# A two-helix minibinder against a Thorarchaeota DUF4406 protein

A tryptophan on one of the target's helices stands out at this site, lying where both helices of the binder can reach it. The target is a DUF4406 domain-containing protein from Candidatus Thorarchaeota, and the binder is a 63-residue miniprotein. All structures and outcomes here come from model predictions, and none from experiment.

Target sequence: MKSMKIYVAGPYSGSTLEEIQENVRRAMEAGLKIWKKGHFPYIPHLTHWPDMLARELEIEMDWEDYMNWHAPWVDHCDALFLLAESKGALLEYNRVKKDGKLVFHTLEEIPSVERALTWAQDCISDDI

Starting binder: MTREEILEMFAFQVHSHEAHAGSGADPSPRLLARARLMKAMSEEYLTRRYGFTREELRAALRR

In silico complex, binder last:
Amino acid sequence: MKSMKIYVAGPYSGSTLEEIQENVRRAMEAGLKIWKKGHFPYIPHLTHWPDMLARELEIEMDWEDYMNWHAPWVDHCDALFLLAESKGALLEYNRVKKDGKLVFHTLEEIPSVERALTWAQDCISDDI
Amino acid sequence: MTREEILEMFAFQVHSHEAHAGSGADPSPRLLARARLMKAMSEEYLTRRYGFTREELRAALRR
């Protein structure tokens, strides 16, 4: 099996900054494990700092704006890992499933593979 | 969130998303540009809010 682009879907929102950042930590941990298995995760929670910048600059971003930002990443993925349920994560999960792509509910379901080359690696090779 | 956790999160954001956009037989220059925009926005926020220097952020990416 070849390396997959895996979208990590899970809750982000919380009533406190600490709750939001805990959701981000959970998603990052899953992404790191997927990366170690030889795949390429997209972790929408890692838009956290862009989200905070928008708030600092008083640029309004709502739930739909972020769903629209993430949609091309969902369409680009080969598979989705459902970390935990949320309204947004289930919409993304259902879209991926409806497209006939792989969906994973546990990290154990995701096979370990040898990592494929990235576009950057294909363009530049200058070291031993 | 500690200073080290922030740097680790930033570095992983940049590396994982750029690799996701550029991996496999069907790389996406459009999504790579989005990943790089997110990188620039993250750098701006971390500099403004937490006082990270450009050199500290670059060093985190080299890890």
């Amino acid at each position: 099996m070849k390396s997959m682009k895996i979208y990590v879907a899970g809750p982000y929102s919380g009533s406190t900054l600490e709750e939001i950042q805990e959701n981000v930590r959970r998603a990052m941990e899953a992404g790191l494990k997927i990366w170690k298995k030889g795949h390429f995760p997209y972790i929408p929670h890692l838009t956290h700092w862009p989200d905070m910048l928008a708030r600092e600059l008083e640029i309004e971003m709502d739930w739909e704006d972020y769903m629209n930002w993430h949609a091309p990443w969902v369409d680009h993925c080969d598979a989705l890992f459902l970390l935990a349920e949320s309204k947004g994560a289930l919409l993304e999960y259902n879209r991926v499933k409806k497209d006939g792509k792989l969906v994973f509910h546990t990290l154990e379901e995701i096979p370990s593979v040898e990592r494929a080359l990235t576009w950057a690696q294909d363009c530049i090779s200058d070291d031993i | 969130m500690t200073r080290e956790e922030i740097l680790e999160m930033f570095a992983f954001q940049v590396h994982s998303h750029e690799a996701h956009a550029g991996s496999g037989a069907d790389p996406s220059p459009r999504l790579l540009a989005r990943a790089r925009l997110m990188k620039a926005m993250s750098e701006e926020y971390l500099t403004r809010r937490y006082g990270f220097t450009r050199e500290e952020l670059r060093a985190a990416l080299r890890r």

That tryptophan is the target's Trp73. The binder's first helix runs past the target's Met28, Trp35 and the stretch from Phe40 to Ile43, while its second follows Trp69, Trp49 and Leu53. Every mutation is in the binder, and each design is made from the current lead, initially the starting sequence, and compared with it.

## Along the two helices

The first design combines p.His17Tyr, p.Ala19Leu and p.Tyr50Asn. His17 touches the target's Tyr42 and hydrogen-bonds to its Ile43 backbone, Ala19 meets its Trp35 and Phe40, and Tyr50 its Trp49. The variant is predicted to bind far worse. Tyr17 keeps the hydrogen bond, but Leu19 makes only glancing contact and Asn50 nothing lasting. The lost packing may matter, though the three effects cannot be separated.

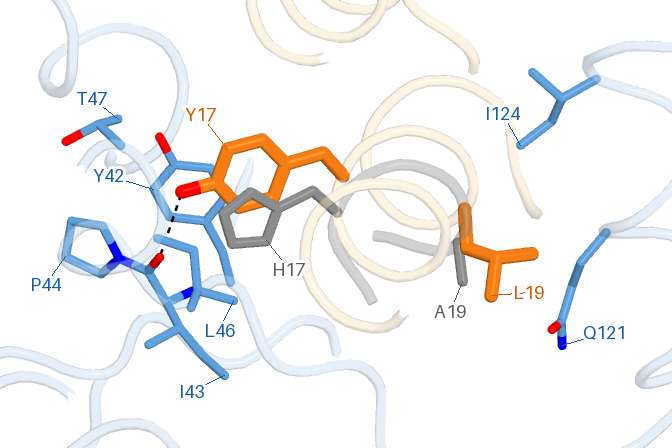
Mutations p.His17Tyr and p.Ala19Leu near the target's Tyr42, Ile43 and Leu46, with old side chains gray, new ones orange and target residues blue. These views use one predicted model apiece and draw its polar contacts as dashes; the description keeps to bonds found in a majority of the models.

Next, p.Arg48Ile replaces an arginine that only brushes the target's Leu53, Glu56 and Leu57. By the model's reckoning, this is a far weaker binder, and it cannot be placed reliably. Such light contacts do not explain the loss, although a positive charge near Glu56 might contribute.

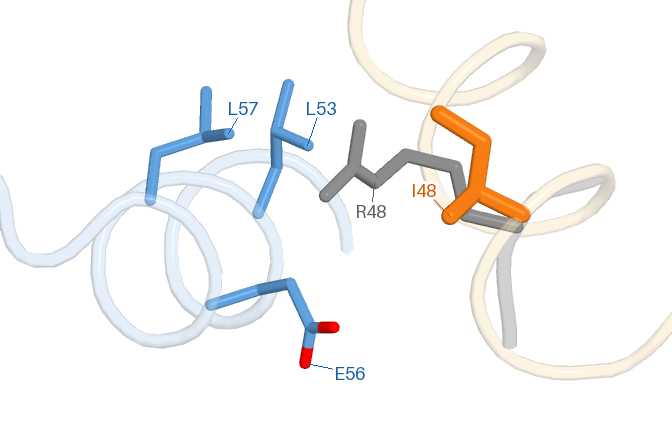
The p.Arg48Ile variant laid onto the earlier pose, beside the target's Leu53, Glu56 and Leu57.

Arg34 lies against the target's Trp69 and hydrogen-bonds to its backbone. With p.Arg34Phe, binding would probably be compromised. The ring touches Trp69 and Trp73 without the hydrogen bond, and the binder's Met38 loses the target's Thr47. A bulky, rigid ring may unsettle the neighbouring packing.

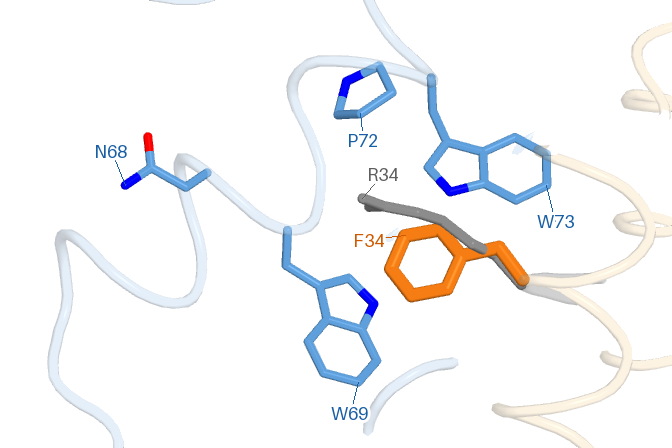
Mutation p.Arg34Phe with the target's Asn68, Trp69, Pro72 and Trp73.

Now p.Glu5Leu, p.Ser16Asp and p.Ala35Met come together. Glu5 forms a salt bridge with the target's Arg25, Ser16 touches its Pro41, and Ala35 its Trp73. This variant is expected to bind far less tightly than the current lead, and its position on the target is uncertain. Crowding where small residues sat is plausible, but unproven.

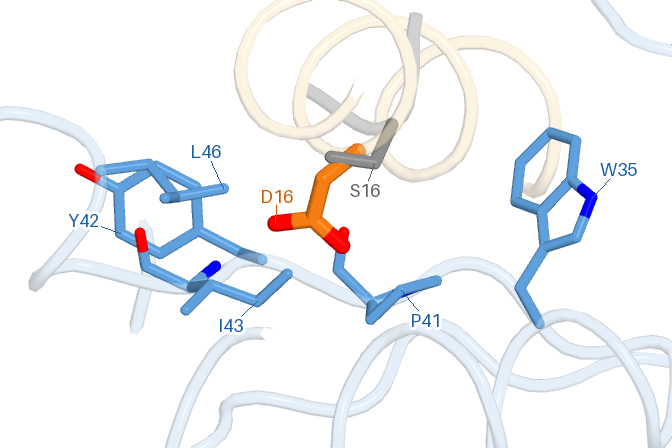
Mutation p.Ser16Asp, with the variant laid onto the earlier pose, near the target's Trp35, Pro41 and Ile43.

The set p.Glu5Asp, p.Ile6Met and p.His15Gln alters the same salt bridge, Ile6 against the target's Trp49, and His15, which grazes its Trp35. The variant binds far worse in the prediction. Asp5 loses Arg25 and only skims the target's Lys2, while Met6 and Gln15 find no stable partner. Conservative as they look, these changes together seem to loosen the first helix.

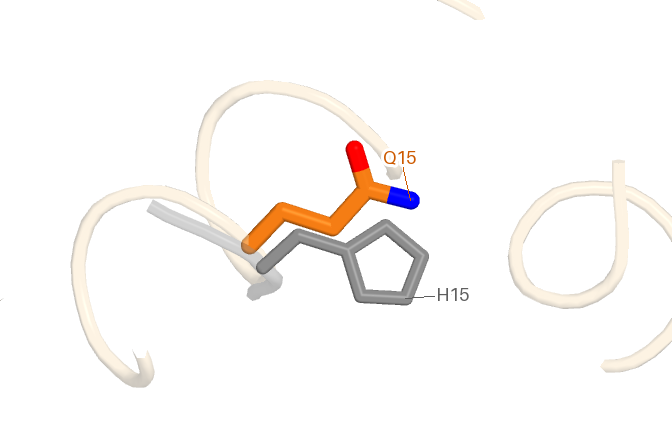
Mutation p.His15Gln, with the old binder laid onto the new pose and no target residue close enough to draw.

## Between the target's strands and tryptophans

Mutation p.His20Phe changes a residue surrounded by the target's Lys5, Phe40, Pro41, Tyr42 and Trp73. The model makes this a stronger binder, and it becomes the current lead. Phe20 keeps those neighbours and adds the target's Ile6, His76 and Cys77, while the binder's loop also engages His76. A largely aromatic pocket probably prefers a slightly larger, nonpolar ring to an imidazole whose nitrogens need partners.

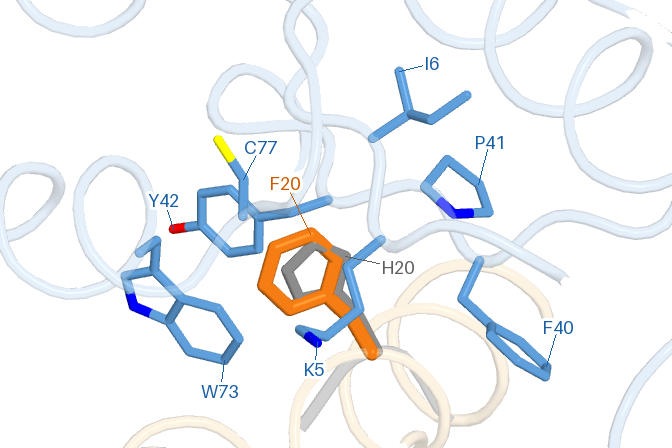
Mutation p.His20Phe among the target's Lys5, Ile6, Phe40, Pro41, Tyr42, Trp73 and Cys77.

Onto this go p.Ser28Asn, p.Met38Gln and p.Ser42Thr. Ser28 touches the target's His76, Met38 its Thr47, Pro50, Trp69 and Trp73, and Ser42 its Trp49. With these changes binding would probably improve, and all three are carried forward. Asn28 and Thr42 keep the same partners, while Gln38 retains Pro50 and hydrogen-bonds to the target's Trp69 and Leu46 backbone. The binder's Ser16 also gains a hydrogen bond to the Pro41 backbone. An amide could satisfy polar groups that methionine merely covers, but no design isolates it.

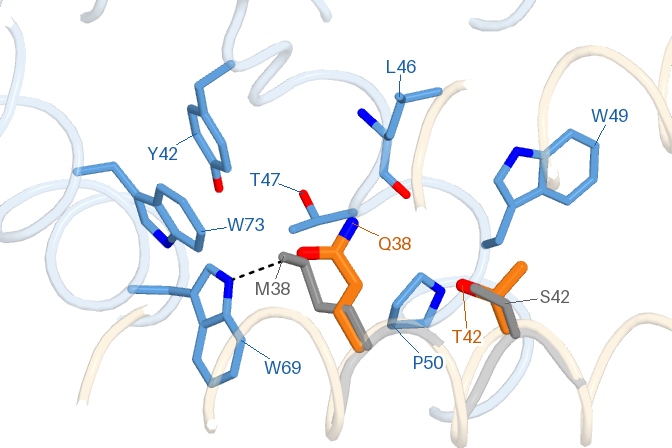
Mutations p.Met38Gln and p.Ser42Thr near the target's Leu46, Trp49, Pro50 and Trp69.

Mutation p.His17Val removes a ring that contacts the target's Tyr42, Ile43 and Leu46 and hydrogen-bonds to the Ile43 backbone. The variant is modelled as binding less tightly than the current lead. Val17 touches only Trp73, and the binder's Met1 and Met9 shed contacts. A short, branched, nonpolar residue may suit this partly polar spot poorly.

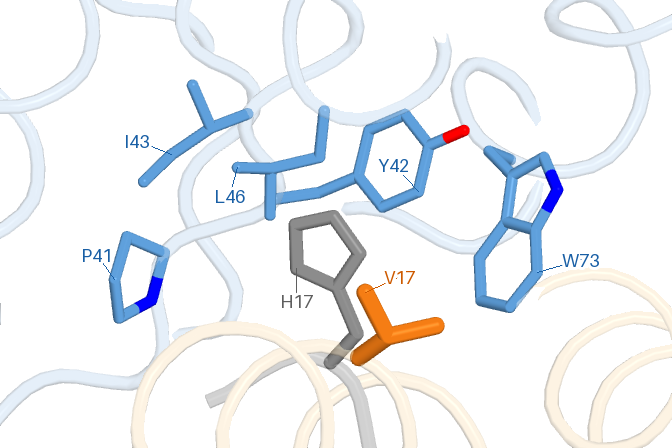
Mutation p.His17Val with the target's Tyr42, Ile43, Leu46 and Trp73.

Next come p.Phe12Leu, p.Ser16Gly and p.Leu31Ala. Phe12 fills a patch including the target's Met28, Leu32, Trp35 and Ile43, Ser16 bonds to its Pro41 backbone, and Leu31 covers its Pro72, Trp73 and His76. The variant is predicted to bind worse. Leu12 keeps most of the patch, Gly16 loses the hydrogen bond, and Ala31 retains only Trp73. Thinner packing, or glycine weakening the helix, could be responsible.

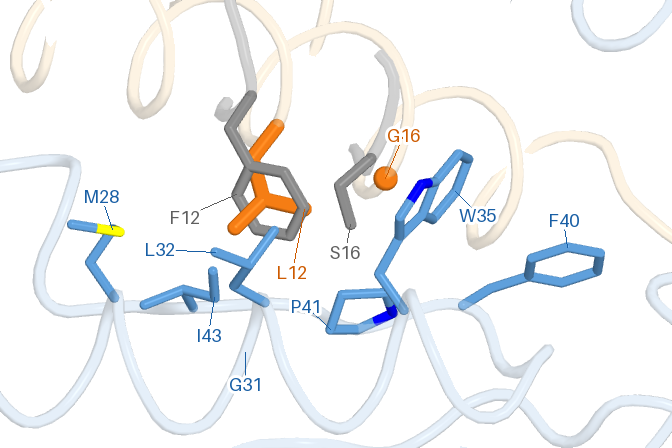
Mutations p.Phe12Leu and p.Ser16Gly near the target's Met28, Trp35, Pro41 and Ile43.

## The second helix and its neighbours

The combination p.Ala21Lys, p.Leu37His and p.Tyr45Glu changes Ala21 against the target's Trp73, Leu37 against its Trp69, and Tyr45 across its Trp49, Met52, Leu53 and Glu56. The model reckons this a far weaker binder and finds no dependable placement. Polar groups now face largely hydrophobic surfaces, and Glu45 might repel Glu56, but the individual costs are unknown.

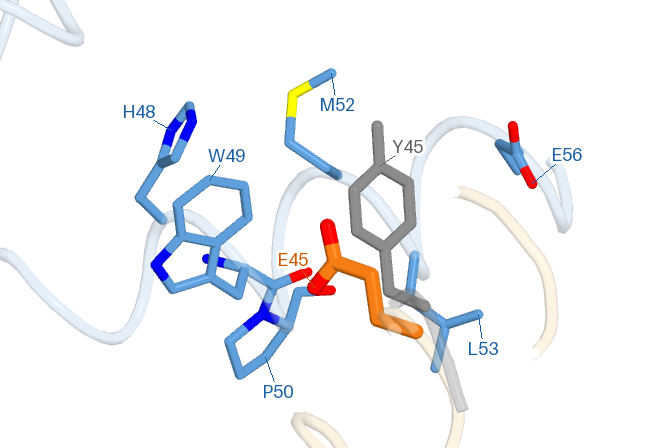
Mutation p.Tyr45Glu, with the variant laid onto the earlier pose, near the target's Trp49, Met52, Leu53 and Glu56.

In the current lead, Arg34 touches the target's Trp69, Pro72 and Trp73 and still bonds to the Trp69 backbone. With p.Arg34Asn, binding would probably be much the same, so the lead stays. Asn34 hydrogen-bonds to both tryptophans, while the binder's Gln38 trades its bond to the target's Leu46 for one to Tyr42. Gains and losses seem to cancel.

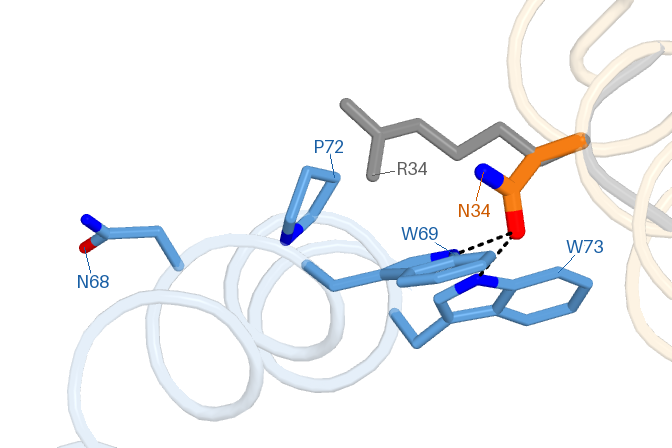
Mutation p.Arg34Asn beside the target's Trp69, Pro72 and Trp73.

Mutation p.Arg34Glu reverses the charge of that same arginine. This variant is expected to bind about as tightly as the current lead. Glu34 touches both tryptophans and hydrogen-bonds to Trp69, and the binder's Gln38 rearranges as before. Positive charge here appears dispensable.

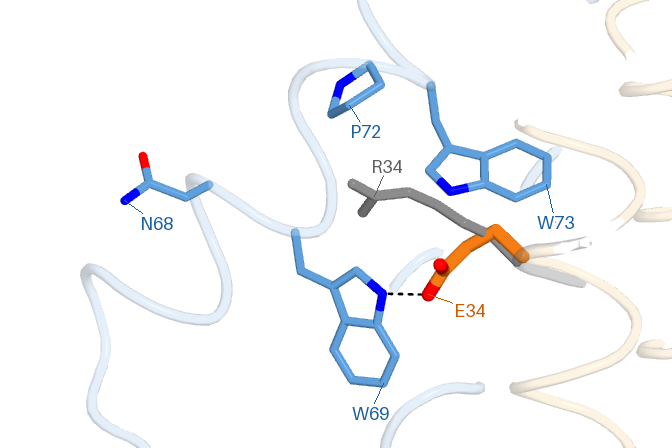
Mutation p.Arg34Glu beside the target's Trp69, Pro72 and Trp73.

Then p.Leu31Met, p.Ala35Asp and p.Tyr45Val alter Leu31 and Ala35, both against the target's Trp73, and Tyr45 over its Trp49 and Leu53. The variant binds far worse in the model, with no trustworthy binding geometry. A carboxylate against a tryptophan face and the missing tyrosine ring are both reasonable suspects.

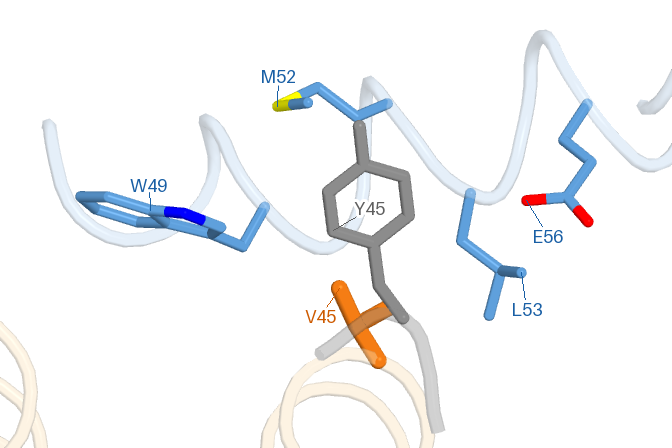
Mutation p.Tyr45Val with the target's Trp49, Met52, Leu53 and Glu56.

## Around the target's Pro72 and His76

Alone, p.Leu31Asp puts a charge where leucine covers the target's Pro72, Trp73 and His76. By the model's reckoning it is about as good a binder as the current lead, which is retained. Asp31 gives up Pro72, keeps the other partners and hydrogen-bonds to His76, perhaps repaying the lost hydrophobic contact.

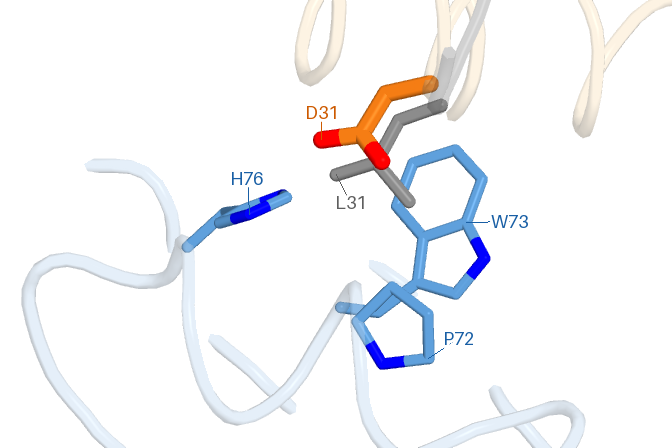
Mutation p.Leu31Asp with the target's Pro72, Trp73 and His76.

The next design joins p.Phe12Met, p.Asp26Arg and p.Leu31Glu, changing Phe12 in the target's Met28 patch, Asp26 at the fringe of its His76, and Leu31 again. Binding would probably suffer. Met12 loses the target's Gly31 and Pro41, and Arg26 makes no persistent contact. Glu31 bonds to His76 much as aspartate does, which points tentatively to the other two mutations.

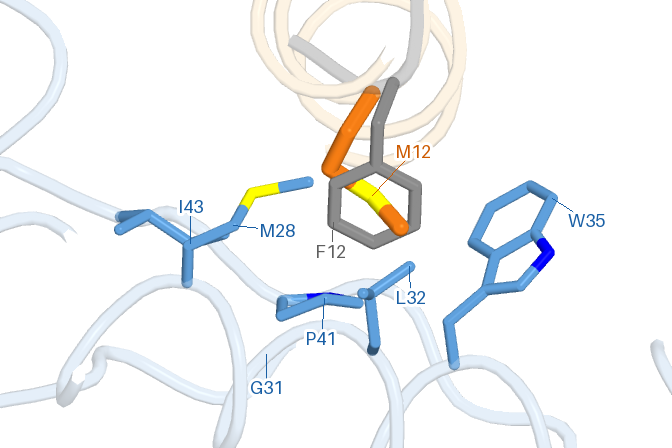
Mutation p.Phe12Met among the target's Met28, Gly31, Leu32, Trp35, Pro41 and Ile43.

Mutation p.Leu31Tyr sets a ring in place of the leucine over the target's Pro72, Trp73 and His76. The variant is predicted to bind less tightly than the current lead. Tyr31 keeps those partners and hydrogen-bonds to the Pro72 backbone, but the binder's Arg34 loses the target's Trp69, and its Asn28 loses His76. The added bulk may displace its neighbours.

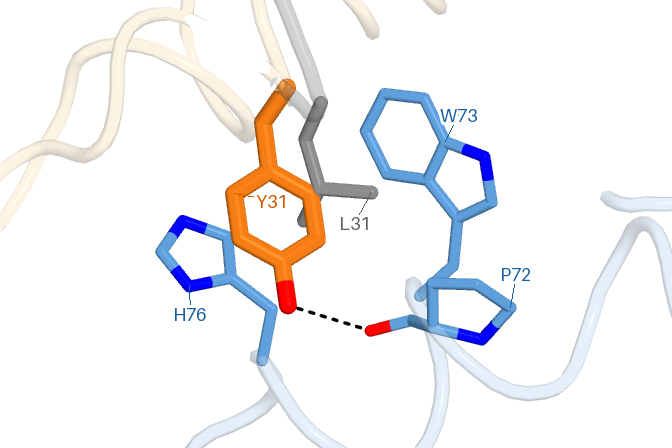
Mutation p.Leu31Tyr with the target's Pro72, Trp73 and His76.

Together, p.His17Asp, p.Ala19Ile and p.Arg34Gln change His17 at the target's Ile43 backbone, Ala19 against its Phe40, and Arg34 at its Trp69. The variant is computed to bind about as well, and is not carried forward. Asp17 touches Tyr42 and Trp73 of the target without the Ile43 bond, Ile19 adds its Trp119, and Gln34 keeps the Trp69 backbone bond. So the histidine's hydrogen bond is either dispensable or compensated here.

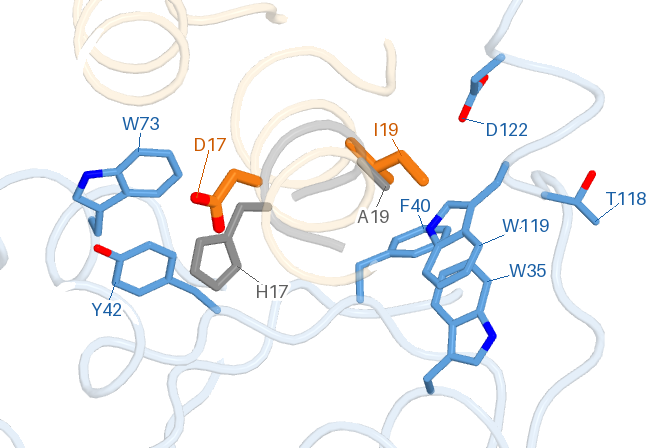
Mutations p.His17Asp and p.Ala19Ile near the target's Phe40, Tyr42, Trp73 and Trp119.

With p.Arg34Leu, the side chain that bonds to the target's Trp69 and touches its Pro72 and Trp73 becomes purely aliphatic. The model rates this as roughly equal to the current lead, which again stays. Leu34 only grazes those residues, suggesting that this position needs no hydrogen bond and that phenylalanine's earlier cost came from its shape or bulk.

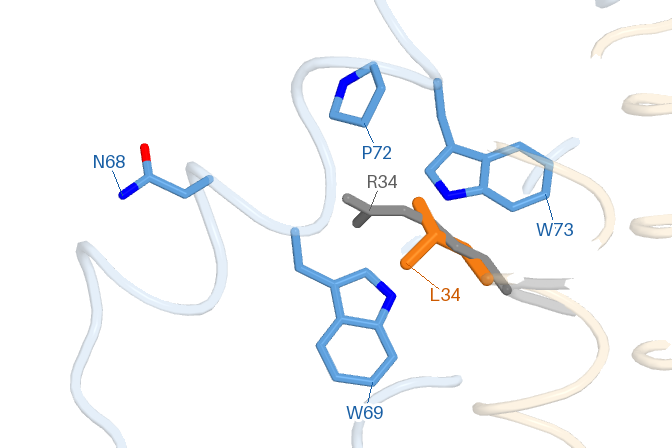
Mutation p.Arg34Leu beside the target's Trp69, Pro72 and Trp73.

## The whole interface

The best design carries p.His20Phe, p.Ser28Asn, p.Met38Gln and p.Ser42Thr. It is predicted to bind far better than the starting binder, with a confidently modelled interface.

Final binder: MTREEILEMFAFQVHSHEAFAGSGADPNPRLLARARLQKAMTEEYLTRRYGFTREELRAALRR

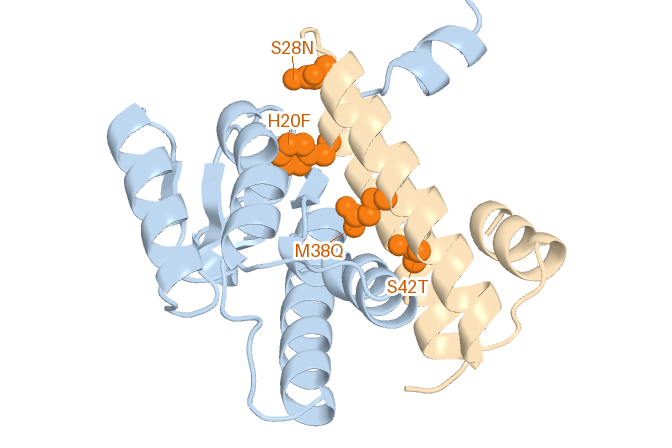
The final complex, with the target pale blue, the binder pale orange and side chains that differ from the start as orange spheres.

The predictions most clearly favor phenylalanine at binder position 20, in the pocket lined by the target's Phe40, Tyr42 and Trp73. They favor Asn28, Gln38 and Thr42 as a set, with the glutamine hydrogen-bonding between the target's Leu46 and Trp69. On evidence from combined mutations only, they also favor keeping the binder's aromatic Phe12 and Tyr45 over their hydrophobic patches, and its small Ser16, Ala21 and Ala35 where the helices approach the target closely.

Binder position 34 accepts charged, polar or aliphatic residues, and position 31 takes leucine or aspartate, but the aromatic rings tried at both lower predicted binding. Histidine at binder position 17 is preferred to valine, and isoleucine is best avoided at 48, however peripheral that arginine looks.